An arginine on a helix of the bacterial ferric uptake regulation protein offers a binder both a positive charge to pair with and a long side chain to lie against. The starting design, a helical minibinder of 90 residues, meets it with helices 1 and 3.

Target sequence: MKNRNTIQGALILEKVKNLKGHACAEEIYEAVTHEHPNISKATVYRNLNRLSEQGQIHKIEVPGSPDNFEFRTVLHYHVKCERCGRIFDVDMPYNHHLEDHIANKHGFIFTGHDIIFKGFCPDCQKDLHKKHNY

Starting binder: SRRRREEEERRFRRRLESEARMYLQEFLDDYGDARDDEERRLIREAYEAFKAKLKEVRGSDDLDEAKDAMDDALDDADEAIYRFRERRAQ

Structure prediction before any mutation:
């Protein structure tokens, strides 16, 4: 498999590198076109997926939400706010041995795992407490 | 086993076709968003070139080579369209 660098791929990768955290493709498209207005939306989406497949960025697949992308490829976990849908990093050491606790592997060789925690972010918790303020 | 290998090959080909359909739709979206007739012509030419490459790839016995050829065709199209838009903006 040959890695082919393109002008537009390099521009998109640079924007992902400069993210503070992660973003969905729409947010990355907006950031890229602010400086490079001639790059199309389809080109941004395709290059994000290719850069992810090549391992140069990490794609965060979140059920019921748009995929998110980040430059950080070191394994870590995320949480989705059940009210607003925003994705946050979880401050927890990655558990490289989680699969070792599987009692019956049914002949599988396990190559990893993903965890998306669920909860409510601080902003959304303010709304939940309104029912108790009278 | 031979049966497992054949199943893996069929799965790979189905994914290849699914990706090709998605890219063809992306070309059509680009065409609809184009600002002028020269840009539309360039995108149409890229679309037809990609379709021709895809037909060639579908006949390939080497699936890794087929994937590489498809990616190269998409890269060529992206570069050509981007360079045209950059020249227009200058």
């Amino acid at each position: 498999m040959k890695n082919r660098n393109t002008i537009q791929g390099a521009l998109i990768l640079e924007k992902v590198k400069n993210l503070k955290g992660h973003a969905c493709a729409e947010e990355i498209y907006e950031a890229v076109t602010h400086e490079h207005p001639n790059i199309s939306k389809a080109t941004v989406y395709r290059n994000l997926n290719r850069l992810s497949e090549q391992g140069q960025i990490h794609k965060i697949e979140v059920p019921g939400s748009p995929d998110n992308f980040e430059f950080r490829t070191v394994l870590h976990y995320h949480v989705k706010c059940e009210r607003c849908g925003r994705i946050f990093d979880v401050d927890m050491p990655y558990n490289h041995h989680l699969e070792d606790h599987i009692a019956n592997k049914h002949g599988f060789i396990f190559t990893g795992h993903d965890i998306i925690f669920k909860g409510f972010c601080p902003d959304c918790q303010k709304d939940l407490h309104k029912k108790h303020n009278y | 086993s031979r049966r497992r290998r054949e199943e893996e090959e069929r799965r790979f080909r189905r994914r290849l076709e699914s990706e090709a359909r998605m890219y063809l739709q992306e070309f059509l979206d680009d065409y609809g968003d184009a600002r002028d007739d020269e840009e539309r012509r360039l995108i149409r030419e890229a679309y037809e070139a990609f379709k021709a490459k895809l037909k060639e790839v579908r006949g390939s016995d080497d699936l890794d080579e087929a994937k590489d050829a498809m990616d190269d065709a998409l890269d060529d199209a992206d570069e050509a369209i981007y360079r045209f838009r950059e020249r227009r903006a200058q």

Every structure and outcome here is computed, and none rests on a binding measurement. Each mutant is made from and compared with the incumbent, the best design so far. Substitutions are always in the binder.

Q: L74, in helix 3, lies against that arginine, the target's R46. What does L74->F do?

A: The mutant comes out ahead in the prediction and becomes the incumbent. F74 still meets R46, and its flat ring may suit arginine better than leucine's branched chain does. Binder E26 gains a salt bridge to R46, and binder D78 and E79 gain hydrogen bonds to target Q8, while binder D75 stops resting on target R4.

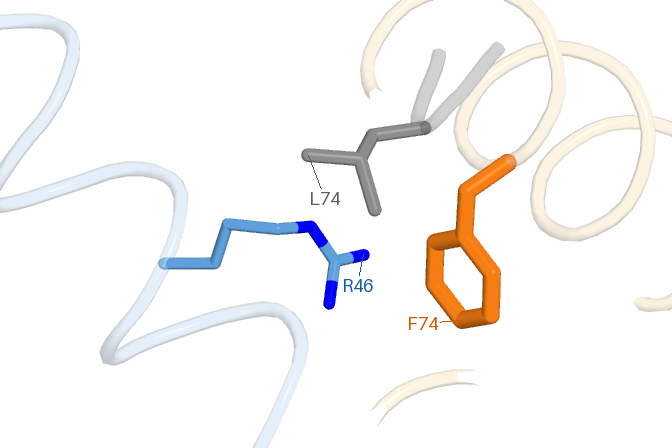
L74->F beside target R46, with the old side chain gray, the new one orange and the target blue. Each close-up shows one of several predicted models, with close polar atoms joined by dashes; some don't hold up in repeat predictions, and the text doesn't count them.

Q: E86, in helix 3, hydrogen-bonds to target N38. How does E86->D fare?

A: It is a far poorer predicted binder, with no reliable placement on the target. Aspartate keeps the charge but is one carbon shorter, so reach may matter here.

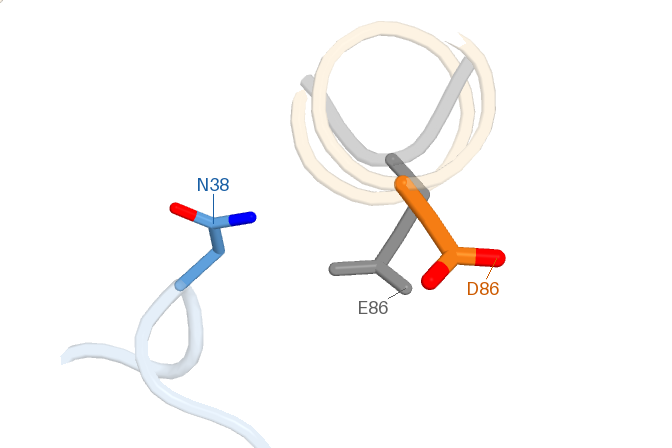
E86->D beside target N38.

Q: E19, in helix 1, has no stable target contact in the incumbent. What follows from E19->Y?

A: The prediction is essentially unchanged, and the incumbent stays. The tyrosine finds no lasting partner either.

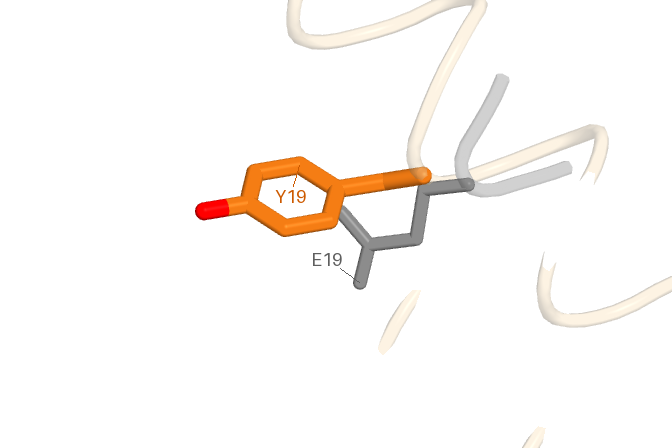
E19->Y, with no target residue near enough to draw.

Q: E26, in helix 1, touches target A42 and pairs with R46. In helix 3, E79 contacts target T6, I7 and Q8, and Y82 rests on target Q8, N38 and I39. What about E26->L, E79->H and Y82->N?

A: This mutant comes out far behind and cannot be confidently positioned. Losing two acids and a broad ring plausibly removes several supports, though their shares cannot be separated.

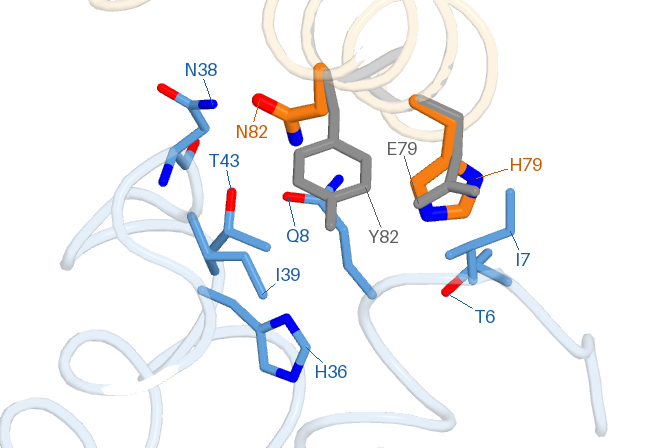
Y82->N and E79->H on the earlier pose, with target residues including T6, Q8 and N38.

Q: R83, in helix 3, grazes target I7. What does the charge reversal R83->E do?

A: It is about level by the score and is not kept. E83 also just brushes I7, and contacts gained elsewhere come with others lost.

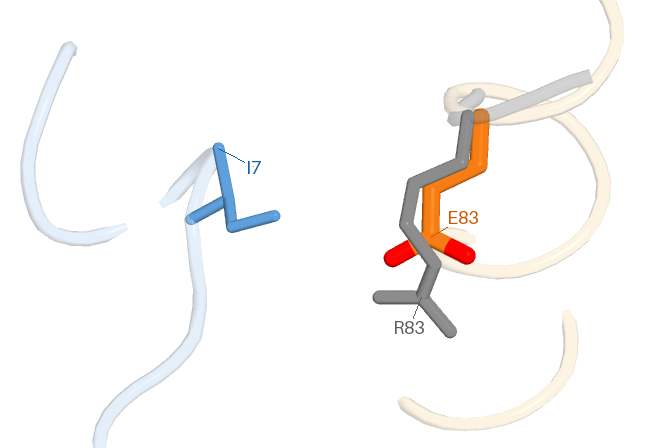
R83->E beside target I7.

Q: E7 and R15, in helix 1, and I81, in helix 3, lack consistent target contacts. How do E7->R, R15->K and I81->L perform?

A: Together they are expected to enhance affinity, and all are carried forward. None of the new residues steadily touches the target, so contacts leave the gain unexplained.

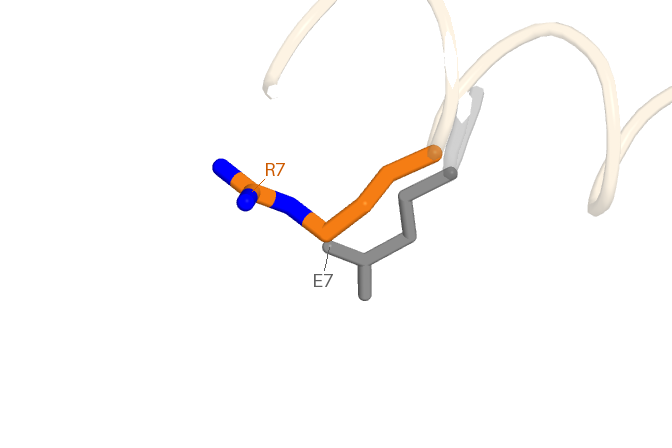
E7->R, with the old binder laid onto the new pose and no target residue within drawing range.

Q: Y82 lies against target Q8, N38 and I39, while A89, near the end of helix 3, skims N38. What happens with Y82->P and A89->P?

A: Predicted affinity drops sharply, and no trustworthy pose emerges. Proline cannot donate a backbone hydrogen bond, so the pair probably disturbs the helix besides removing the aromatic ring.

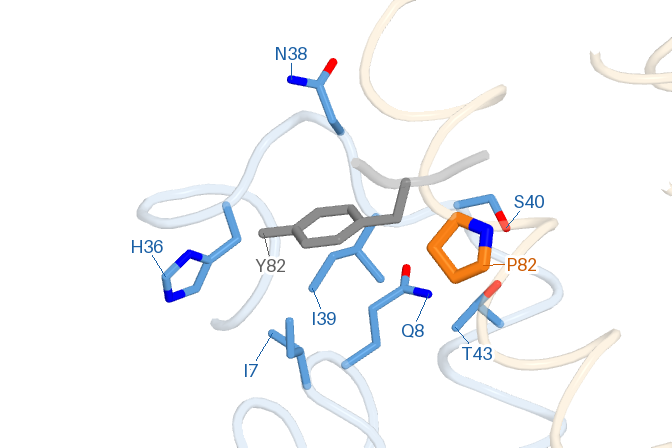
Y82->P on the earlier pose, with target residues including Q8, N38 and I39.

Q: Binder E86 still hydrogen-bonds to target N38. How does E86->K compare?

A: It is far inferior by the score, and its placement is uncertain. Since a shorter acid and a long base both fare badly, glutamate's length and chemistry may both count.

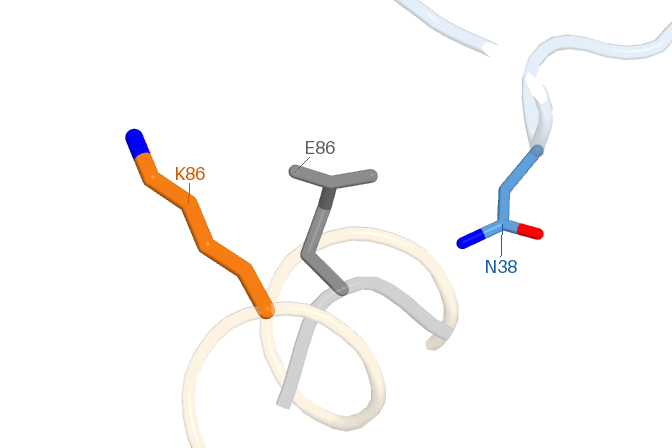
E86->K beside target N38.

Q: Binder K15 and E19 have no regular target partners, and R83 only brushes target I7. What comes of K15->R, E19->Y and R83->L?

A: The mutant roughly ties with the incumbent, which stays. R15 and Y19 make no stable contact, and L83 hardly reaches I7.

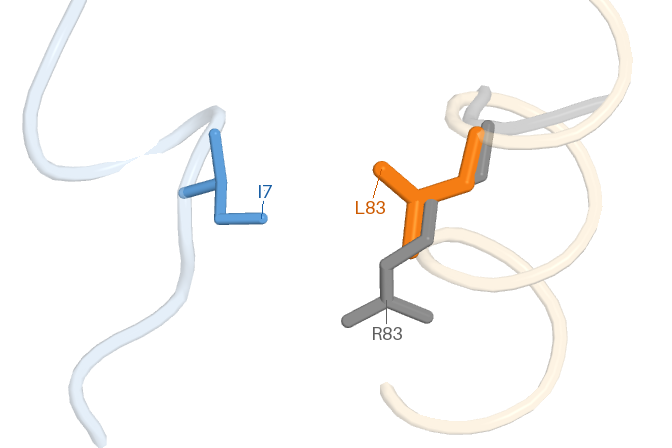
R83->L beside target I7.

Q: D30, in helix 1, has no lasting target contact, F74 leans on target R46, and R83 grazes target I7. What do D30->A, F74->K and R83->F give?

A: They give a much poorer predicted binder with no dependable pose. Lysine would put a positive charge beside R46, a plausible cause, although the other substitutions may contribute.

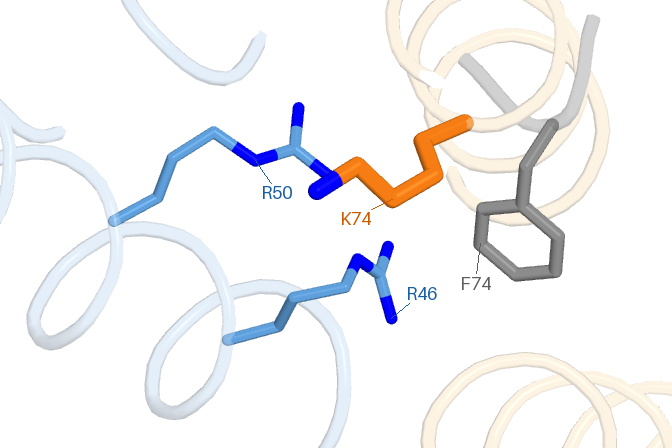
F74->K on the earlier pose, with target R46 and R50.

Q: D75, in helix 3, touches target T6 and forms a salt bridge with R50. Binder E79 hydrogen-bonds to the backbone of target I7 and Q8, and Y82 covers target Q8, N38 and I39. What about D75->P, E79->A and Y82->S?

A: The set is expected to reduce affinity greatly, and the binding position is unresolved. A mid-helix proline, lost acids and a missing ring could each be responsible.

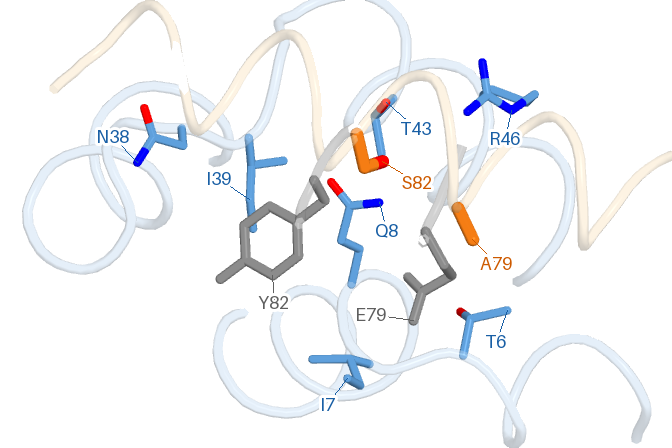
Y82->S and E79->A on the earlier pose, with target residues including T6, Q8 and I39.

Q: Along helix 3, D72 pairs with target K2, E79 holds target T6 through Q8, and E86 bonds to target N38. How do D72->G, E79->R and E86->L fare?

A: The mutant falls far behind in the prediction. The binder shifts, R79 has no steady partner, and G72 and L86 merely graze target R4 and N38, respectively. Helix 1 gains some contacts and loses others, apparently without making up for the acids.

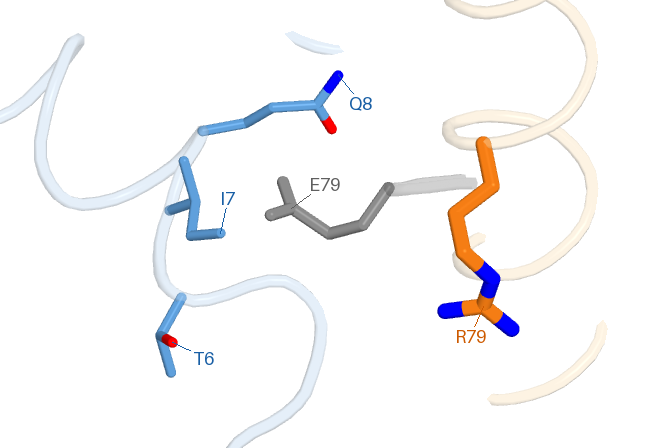
E79->R beside target T6, I7 and Q8.

Q: E19 and L24, in helix 1, and M70, in helix 3, make no persistent target contact. What follows from E19->Y, L24->R and M70->S?

A: This mutant is superior by the score and takes over as incumbent. Y19 now lies on target R46 and hydrogen-bonds to N49. Binder K15 pairs with target E53 and binder M22 meets target A42 and Y45, while some polar contacts go, including E26's bridge to R46. Because E19->Y alone changes little, its companions may help the ring settle, but no single substitution can take the credit.

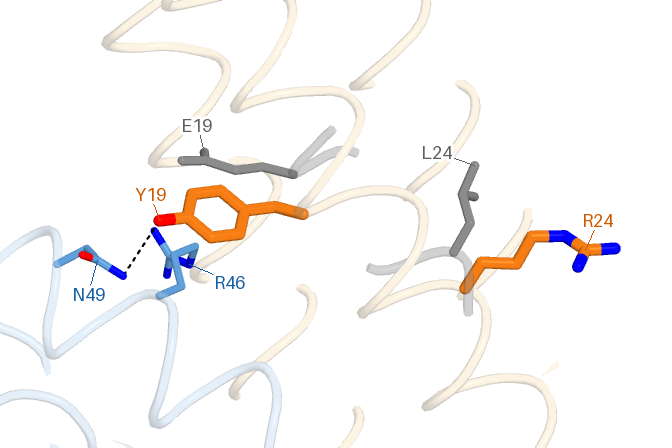
E19->Y and L24->R with target R46 and N49, the old binder laid onto the new pose.

Q: Binder R83 now has no stable target contact. What does R83->L do alone?

A: Predicted binding stays about the same, so arginine remains. Leucine finds no partner either, although binder D76 and E79 gain salt bridges to target R4 and binder D71 loses its packing there.

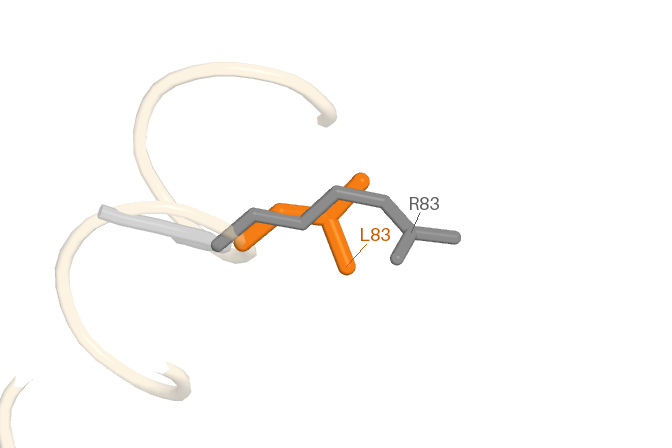
R83->L, with no target residue close enough to show.

Q: In helix 1, M22 rests on target A42 and Y45, while D30 has no fixed partner. How do M22->A and D30->V compare?

A: The pair makes a better predicted binder and is kept. A22 scarcely reaches A42, V30 makes no steady contact, and contacts with target N47 and S40 are lost elsewhere. These changes do not explain the gain.

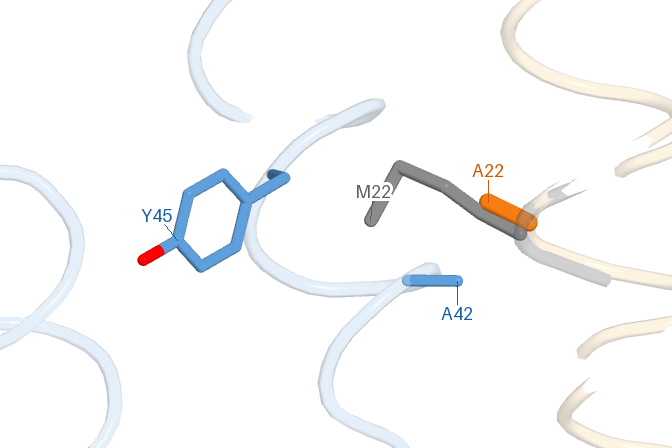
M22->A beside target A42 and Y45.

Q: Q25, in helix 1, and A46 and G59, in helix 2, do not consistently touch the target. What comes of Q25->G, A46->E and G59->A?

A: The mutant comes out about even and is set aside. The new residues likewise stay out of steady contact.

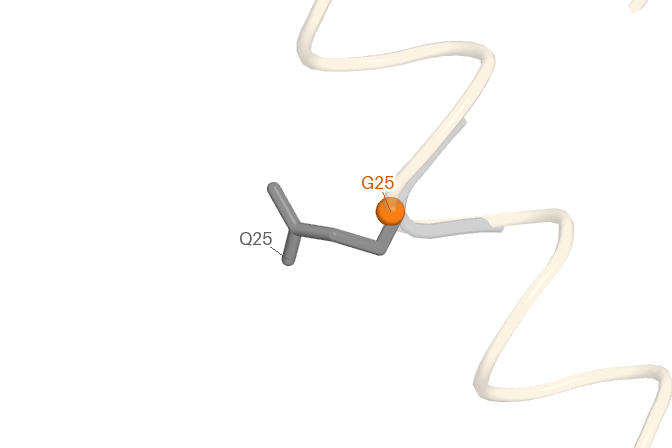
Q25->G, with no target residue near enough to draw.

Q: Binder Y19 lies against target R46. What does Y19->Q do?

A: It is expected to reduce affinity, so tyrosine stays. Glutamine still touches R46, which suggests that a broad ring offers more here than a small amide does.

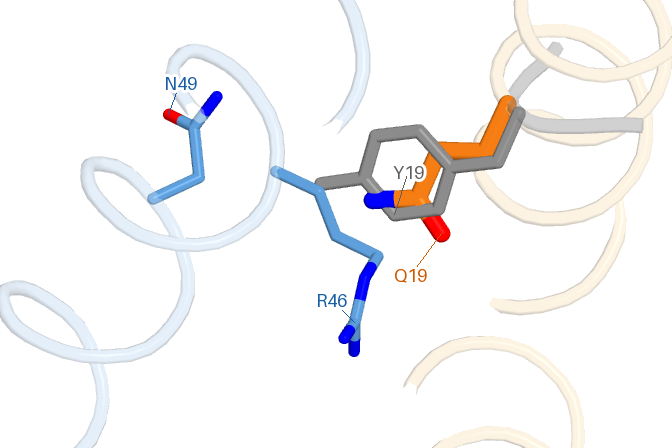
Y19->Q beside target R46 and N49.

The best design overall carries E7->R, R15->K, E19->Y, M22->A, L24->R, D30->V, M70->S, L74->F and I81->L. It comes out far ahead of the start in the prediction, with a confidently modelled interface.

Final binder: SRRRREREERRFRRKLESYARAYRQEFLDVYGDARDDEERRLIREAYEAFKAKLKEVRGSDDLDEAKDASDDAFDDADEALYRFRERRAQ

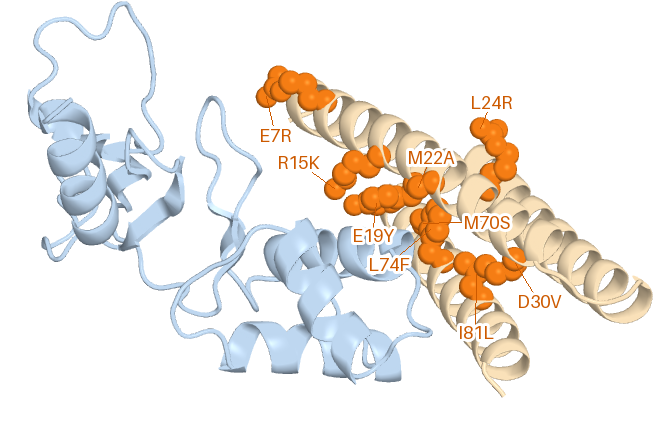
The final complex, with the target pale blue, the binder pale orange and side chains that differ from the start as orange spheres.

The predictions favor a binder that surrounds target R46 with rings and acids. Binder Y19, Y23 and F74 lie against it, while D71, D75 and D78 supply salt bridges. Single substitutions support the rings at 74 and 19, though tyrosine at 19 shows its value only after other changes.

Around this centre, the modelled interface matches charges, with binder D72 and D75 facing target R4 and binder K15 facing target E53. Binder E26 accepts hydrogen bonds from the backbone of target K41 and A42. The ring of binder Y82 spans target Q8, N38 and I39, and binder R85 reaches target N38 and S40.

The predictions also favor keeping glutamate at 86, although its bond to N38 is not among the final contacts, whereas position 83 tolerates an acid, a base or leucine. They disfavor prolines in helix 3, lysine at 74, and replacing E79 or Y82, though each of these warnings comes from mutants with several substitutions.